# Side-chain requirements of a minibinder against the mitochondrial 10 kDa heat shock protein

The starting design is a 92-residue minibinder that lays two helices across strands and loops of its target, the mitochondrial 10 kDa heat shock protein.

Starting design: SEKLKREVEEFIRMAREFLEQIVYNMYKESSGFLRRLVVKYLNEFEEDLLRQYRNLFSKKEFEKMKREAKKELAEIREEMFELIREVAEANQ

Target: MAGQAFRKFLPLFDRVLVERSAAETVTKGGIMLPEKSQGKVLQAKVVAVGSGSKGKGGEIQPVSVKVGDKVLLPEYGGTKVVLDDKDYFLFRDGDILGKYVD

Backbone model:
């Protein structure tokens, strides 16, 4: 199911396809947050990765993340890509700020 | 080398498939937006290809590869523009 979309849509080189986490719209106390007071969600899950980029010796240097990783994104950048009516974002591997480890 | 030439050919094939999937999956976007996105990615892919292979080919081989890749990416652009038109007509 998800494999069809990922097989047909492969990020090239050092690109990584991510899905942002949902924005928080309600406070702990149940108060609805106004849209303009909501910060941009910077956490995302990696859904596809490119093969990496060539190093000086011609060998592929893989991206730093793998499918399933949770990552922290920069506030700006990336390209919004809509696949099967769902929003995804493409980032270069080097622009990802970090990954969460369990 | 023949290995490097095959790698470039495979990259170009993958770029075509990537852009086809963008157009097919984002058919609800305006044709103008999709054409701009296609151009944006083709420019980025060209830059990435040239940066990564510049020092792996001889100077003469690199310039030949560069000319051939630019031609193939331009052909892909035209193919994607036609695909965008077809998808827009089918979506009407």
């Amino acid at each position: 199911m998800a494999g069809q979309a990922f097989r047909k849509f492969l990020p090239l080189f050092d690109r990584v396809l991510v899905e942002r986490s949902a924005a928080e719209t309600v406070t702990k106390g149940g108060i609805m947050l106004p849209e303009k007071s909501q910060g941009k969600v910077l956490q995302a899950k990696v859904v596809a990765v490119g093969s990496g980029s060539k190093g000086k010796g011609g060998e592929i240097q893989p991206v730093s993340v793998k499918v399933g990783d949770k990552v922290l994104l920069p506030e700006y950048g990336g390209t919004k890509v809509v696949l099967d009516d769902k929003d995804y974002f493409l980032f270069r591997d080097g622009d990802i700020l970090g990954k969460y480890v369990d | 080398s023949e290995k490097l030439k095959r790698e470039v050919e495979e990259f170009i094939r993958m770029a075509r498939e990537f852009l086809e999937q963008i157009v097919y999956n984002m058919y609800k976007e305006s044709s103008g937006f999709l054409r701009r996105l296609v151009v944006k990615y083709l420019n980025e892919f060209e830059e990435d290809l040239l940066r990564q292979y510049r020092n792996l080919f001889s100077k003469k081989e690199f310039e030949k590869m560069k000319r051939e890749a630019k031609k193939e990416l331009a052909e892909i652009r035209e193919e994607m523009f036609e695909l965008i038109r077809e998808v827009a007509e089918a979506n009407q």

The binder's first helix sets hydrophobic side chains against target Phe9, Leu12, Phe13, Val81 and Leu90. Its second runs from target Thr79, past target Arg15 and Arg92, to target Lys54. All structures and changes in binding described here come from computation, not measurement.

Each variant is made from the parent sequence, the best design up to that point. Residues belong to the binder unless assigned to the target.

## 1. Position 26

Tryptophan in place of Met26 is predicted to weaken binding. The methionine, at the end of helix 1, rests on target Val81. The variant cannot be placed reliably, perhaps because the bulky indole fits poorly against this strand.

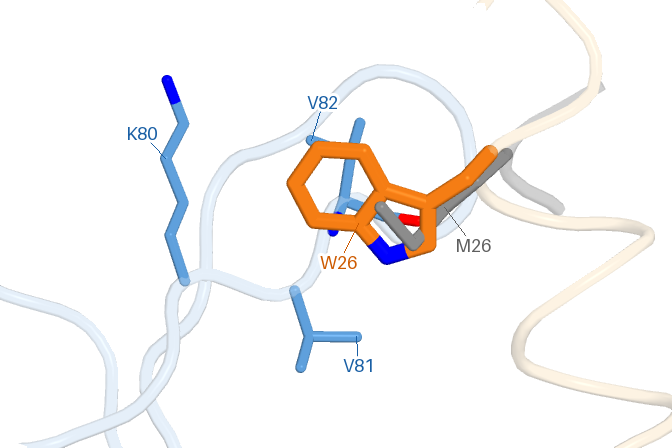
Tryptophan (orange) in place of Met26 (gray), overlaid on the parent pose beside target Lys80, Val81 and Val82 (blue). The close-ups each come from a single predicted structure, whose polar contacts are dashed; the text follows the consensus of the predictions, so the two can differ.

## 2. Position 11

With valine in place of Phe11, predicted binding is reduced. The helix 1 phenylalanine lies against target Phe13, a ring that the shorter valine probably cannot reach, although the variant's pose is uncertain.

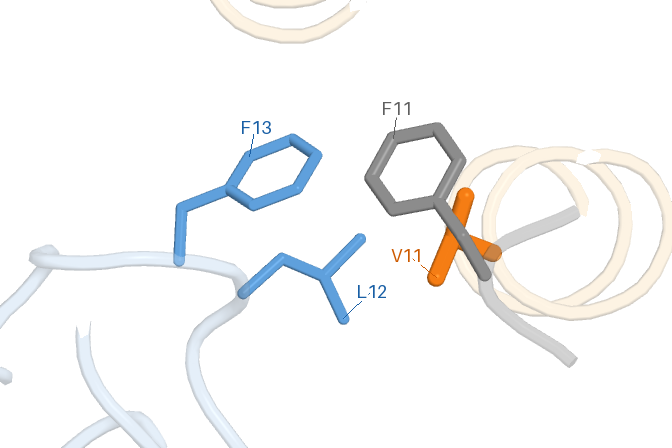
Valine in place of Phe11, with target Leu12 and Phe13.

## 3. Position 48

Isoleucine in place of Asp48 is expected to reduce affinity sharply. From helix 2, the aspartate forms salt bridges with target Arg15 and Arg92 and touches target Phe13, despite the nearby negative charge of target Asp14. Isoleucine cannot pair with the arginines, which may explain why no dependable pose emerges.

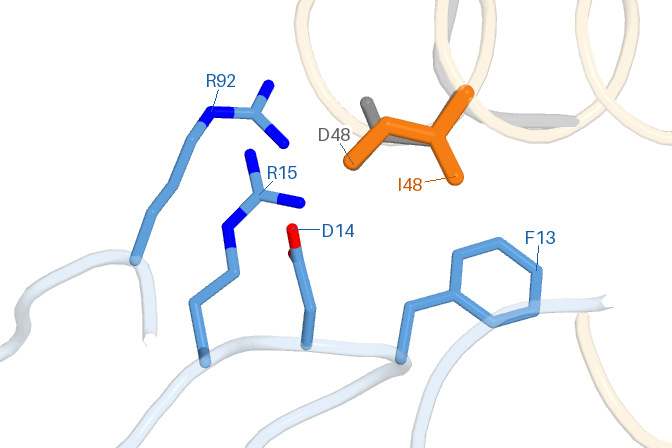
Isoleucine in place of Asp48, overlaid on the parent pose beside target Phe13, Asp14, Arg15 and Arg92.

## 4. Position 41

Leucine in place of Tyr41 is predicted to strengthen binding. The helix 2 tyrosine hydrogen-bonds to target Thr79 and lies against target Leu90, whereas leucine makes no lasting contact. Phe45, a turn away, now meets target Arg15, so the smaller residue may let the helix settle better. Leu41 joins the parent sequence.

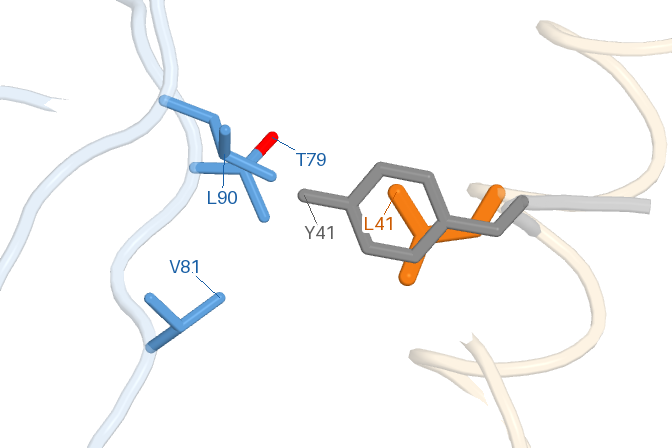
Leucine in place of Tyr41, with target Thr79, Val81 and Leu90.

## 5. Positions 48 and 53

With glutamate in place of Asp48 and arginine in place of Tyr53, predicted binding is greatly reduced. The binder's placement becomes uncertain. Glutamate may overreach the target arginines, while Arg53 brings positive charge to where tyrosine lay against target Lys54. Either helix 2 edit could be responsible.

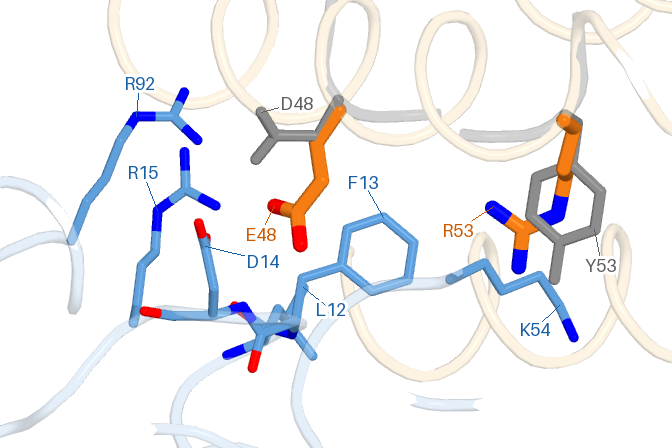
Glutamate in place of Asp48 and arginine in place of Tyr53, overlaid on the parent pose beside target Arg15, Lys54 and Arg92.

## 6. Position 44

Asparagine in place of Glu44 is expected to reduce affinity. The helix 2 glutamate forms a salt bridge with target Arg15, which a neutral amide cannot reproduce. That loss is a plausible cause, though the variant has no reliable pose to inspect.

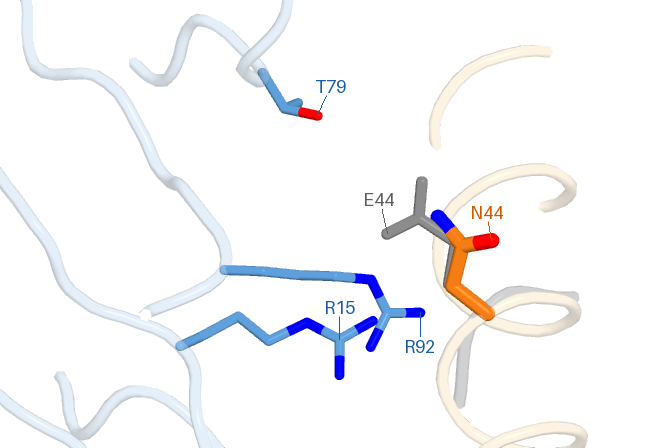
Asparagine in place of Glu44, with target Arg15, Thr79 and Arg92.

## 7. Positions 7 and 18

Tryptophan in place of both Glu7 and Phe18 is predicted to weaken binding severely. On helix 1, Glu7 pairs with target Lys54, and Phe18 sits against target Phe9 and Leu90. Lost charge, added bulk or both may account for the poorly defined complex.

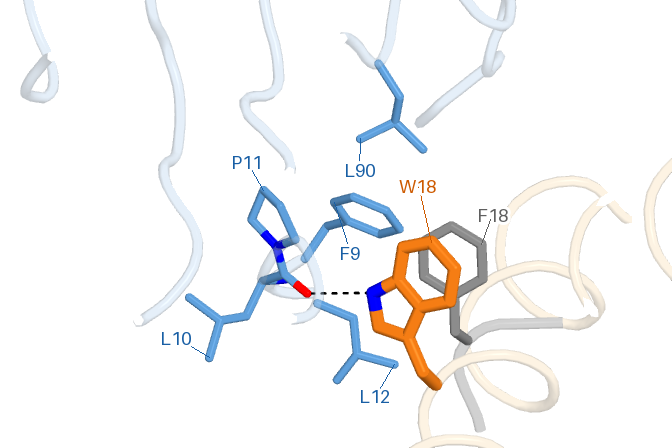
Tryptophan in place of Phe18, with target Phe9, Leu12 and Leu90.

## 8. Positions 44 and 52

With aspartate in place of Glu44 and glutamate in place of Gln52, predicted binding is reduced. Asp44 touches target Arg15 without forming the salt bridge, and Phe45 loses contact with that arginine. Glu52 keeps the glutamine's contacts with target Phe13, Ser53 and the Lys54 backbone. The shortened acid is thus the likelier cause, though neither edit is isolated.

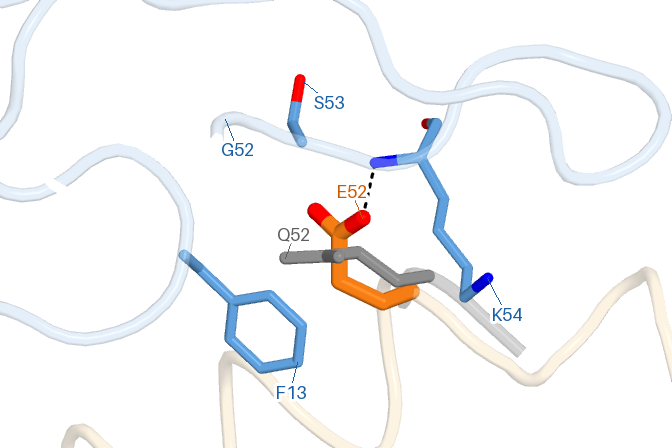
Glutamate in place of Gln52, with target Phe13, Ser53 and Lys54.

## 9. Position 7

Leucine in place of Glu7 is expected to reduce affinity greatly. It removes the charged partner of target Lys54 and leaves the binder's position unresolved. This suggests that the salt bridge matters, and that its loss could also explain variant 7.

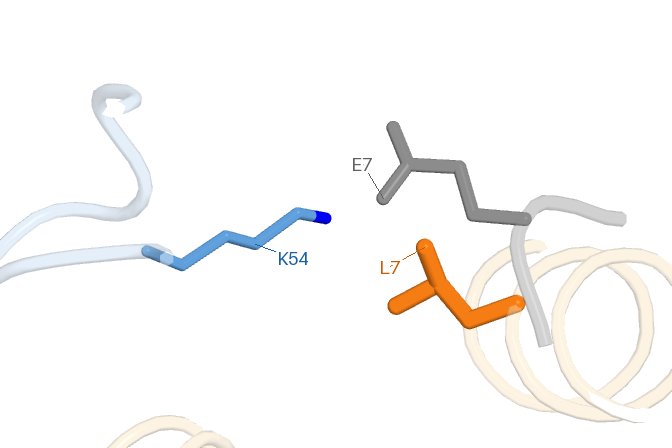
Leucine in place of Glu7, with target Lys54.

## 10. Position 56

With phenylalanine in place of Leu56, predicted binding is essentially unchanged. Either side chain reaches from helix 2 to target Lys54 and Gly58, so the ring appears to add little. The parent sequence keeps leucine.

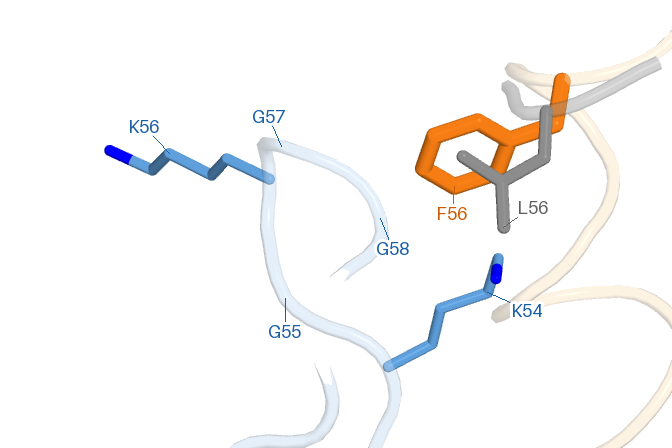
Phenylalanine in place of Leu56, with target Lys54 through Gly58.

## 11. Position 55

Histidine in place of Asn55 is expected to enhance affinity. The helix 2 asparagine has no stable partner on the target, and histidine only grazes target Lys56, in a loop. So faint a contact hardly explains the gain. His55 is carried forward.

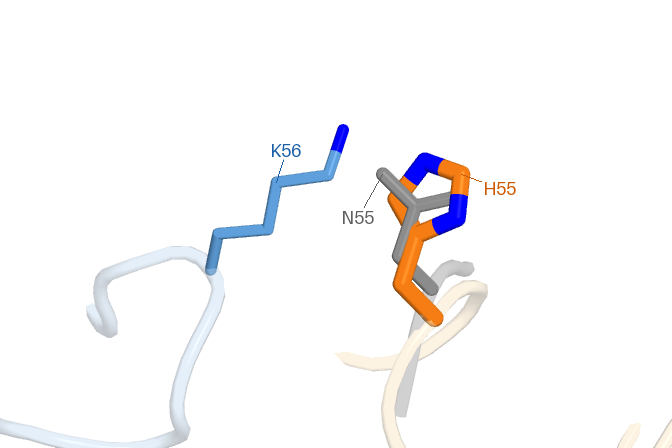
Histidine in place of Asn55, with target Lys56.

## 12. Positions 52 and 53

With asparagine in place of Gln52 and tryptophan in place of Tyr53, predicted binding is improved. Asn52 retains the hydrogen bond to the backbone of target Lys54 and also nestles against that residue, while the broader Trp53 spans target Lys54 and Phe13. Elsewhere, Phe18 gains and Phe11 loses contact with target Leu12, and Arg51 meets target Arg92. A closer fit may underlie the gain, which belongs to the pair, and both edits are kept.

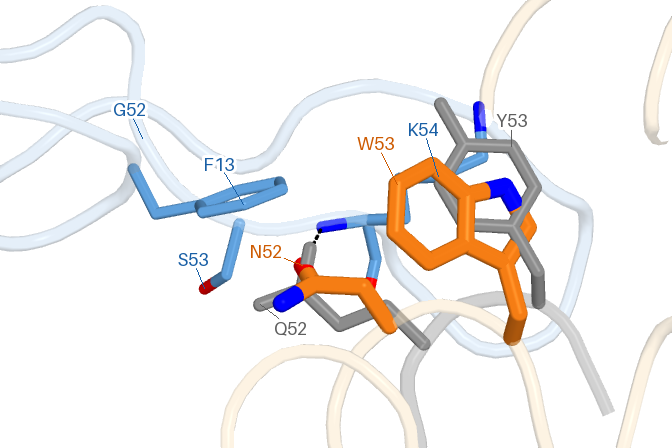
Asparagine in place of Gln52 and tryptophan in place of Tyr53, with target Phe13, Ser53 and Lys54.

## 13. Position 45

Aspartate in place of Phe45 is predicted to weaken binding greatly. The ring covers target Leu12 and Arg15, and without it no convincing pose forms. An acid might attract the arginine, but apparently cannot substitute for nonpolar packing.

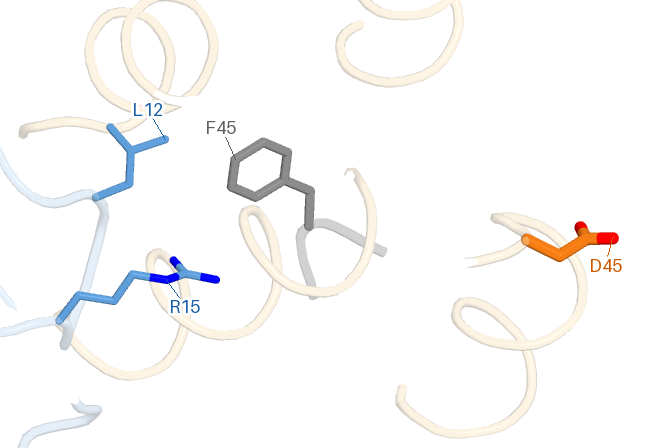
Aspartate in place of Phe45, overlaid on the parent pose beside target Leu12 and Arg15.

## 14. Position 27

Asparagine in place of Tyr27 leaves predicted binding about the same. The tyrosine, in the loop after helix 1, only brushes target Asp85, and losing that contact seems to cost little. Tyr27 stays.

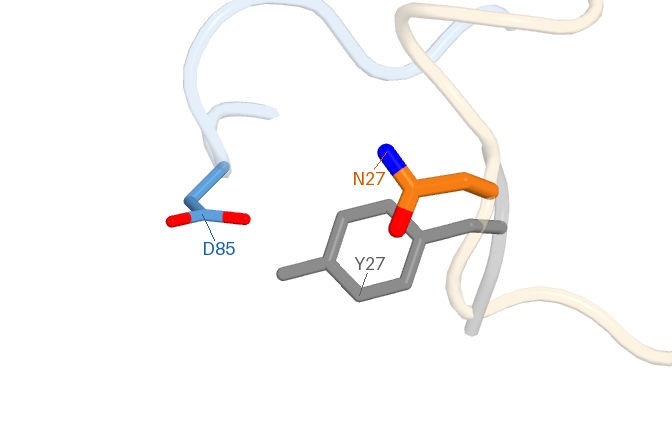
Asparagine in place of Tyr27, with target Asp85.

## 15. Position 49

Phenylalanine in place of Leu49 is predicted to strengthen binding. Neither residue makes steady contact with the target from this helix 2 position. Arg51 stops pressing on the like-charged target Arg92, but the contacts offer no firm explanation. Phe49 enters the parent sequence.

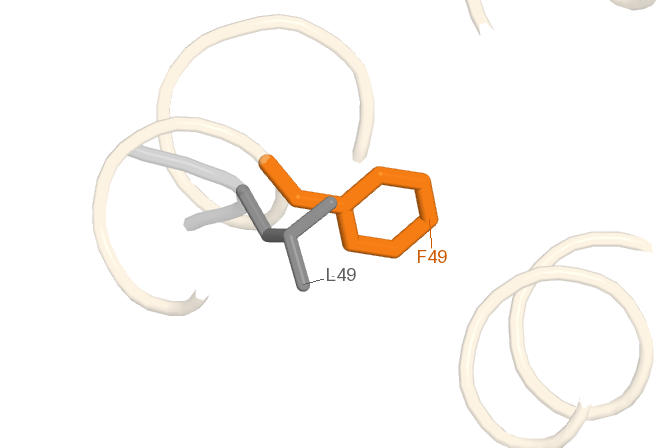
Phenylalanine in place of Leu49, with no target residue near enough to show.

## 16. Positions 17 and 45

Leucine in place of Glu17 and tyrosine in place of Phe45 are together expected to reduce affinity sharply. Position 17, on helix 1, has no steady target contact either way. Tyr45 keeps target Leu12 but loses target Arg15, and Phe18 parts from target Leu12. The added hydroxyl may disturb this patch, although an indirect effect of Leu17 remains possible.

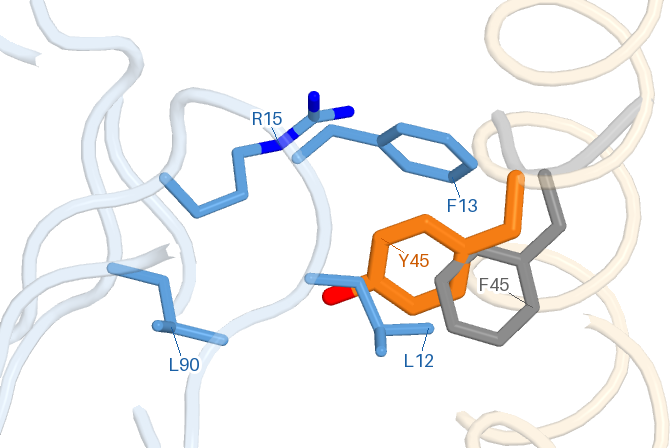
Tyrosine in place of Phe45, with target Leu12, Phe13, Arg15 and Leu90.

## 17. Position 26

With histidine in place of Met26, predicted binding is effectively unchanged. Both lie against target Val81 and Val82, and histidine adds a hydrogen bond to the latter's backbone. Its ring seems to fit better than tryptophan's, but the new bond may only repay the cost of shedding water. Methionine is retained.

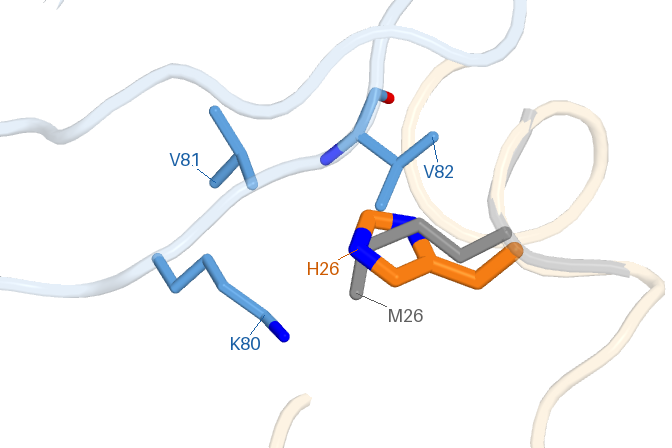
Histidine in place of Met26, with target Lys80, Val81 and Val82.

## 18. Position 45

Aspartate in place of Phe45, now alongside Phe49, is again predicted to weaken binding greatly. The pose is once more uncertain, suggesting that the extra ring nearby cannot make up for lost packing against target Leu12 and Arg15.

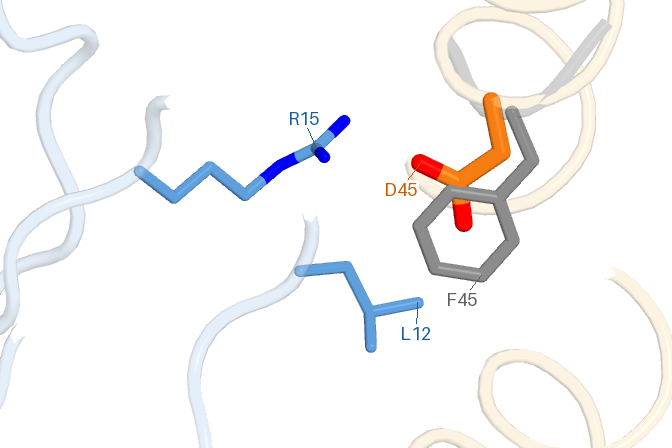
Aspartate in place of Phe45, overlaid on the parent pose beside target Leu12 and Arg15.

## 19. Positions 26 and 52

With histidine in place of Met26 and glutamine in place of Asn52, predicted binding is greatly reduced. His26 behaves as before, and Gln52 keeps the asparagine's contacts while adding target Ser53, though Gln21 no longer rests on target Phe9. Since His26 alone is neutral, the longer Gln52, or its combination with His26, is the likely cause. The modest contact changes do not explain so large a loss.

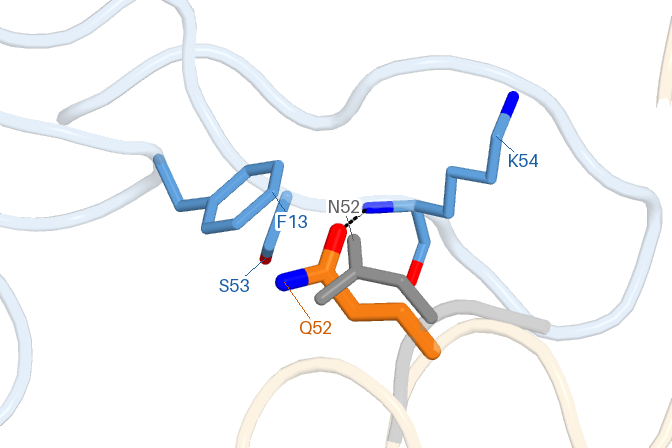
Glutamine in place of Asn52, with target Phe13, Ser53 and Lys54.

## The resulting design and what the target favors

The best design is variant 15, which carries Leu41, Phe49, Asn52, Trp53 and His55. Its predicted binding is far stronger than that of the starting design, and its interface is modelled with confidence.

Final design: SEKLKREVEEFIRMAREFLEQIVYNMYKESSGFLRRLVVKLLNEFEEDFLRNWRHLFSKKEFEKMKREAKKELAEIREEMFELIREVAEANQ

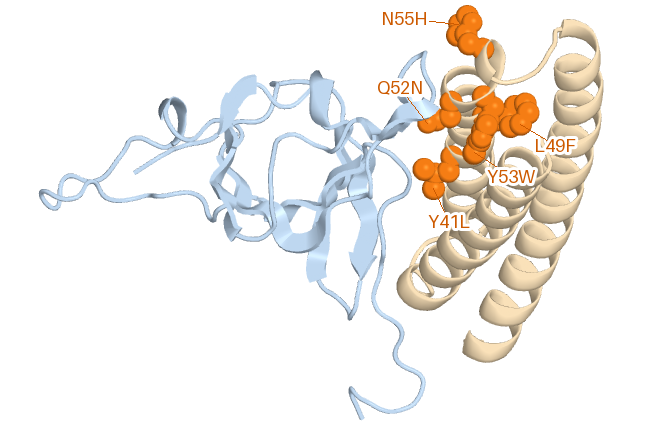
The final complex, with the target pale blue, the binder pale orange and side chains that differ from the start as orange spheres.

The predictions favor a nonpolar center on target Leu12 and Phe13, supplied by Phe11 and Phe45, with acids of suitable reach around it: Glu7 for target Lys54, Glu44 for target Arg15, and Asp48 for target Arg15 and Arg92. Met14, Phe18 and Ile22 extend the hydrophobic face, although none is tested alone. Near target Phe13 and Lys54, the short amide Asn52 and broad aromatic Trp53 are favored as a pair. Leu41, Phe49 and His55 help with little or no direct contact, while positions 27 and 56 tolerate the alternatives tried, as position 26 tolerates histidine.

The predictions disfavor neutralizing the acids at positions 7, 44 and 48, shrinking Phe11, putting an acid at position 45 or placing tryptophan at position 26. On the weaker evidence of paired edits, they also favor preserving the lengths of Glu44, Asp48 and Asn52 and keeping a hydroxyl off the ring of Phe45.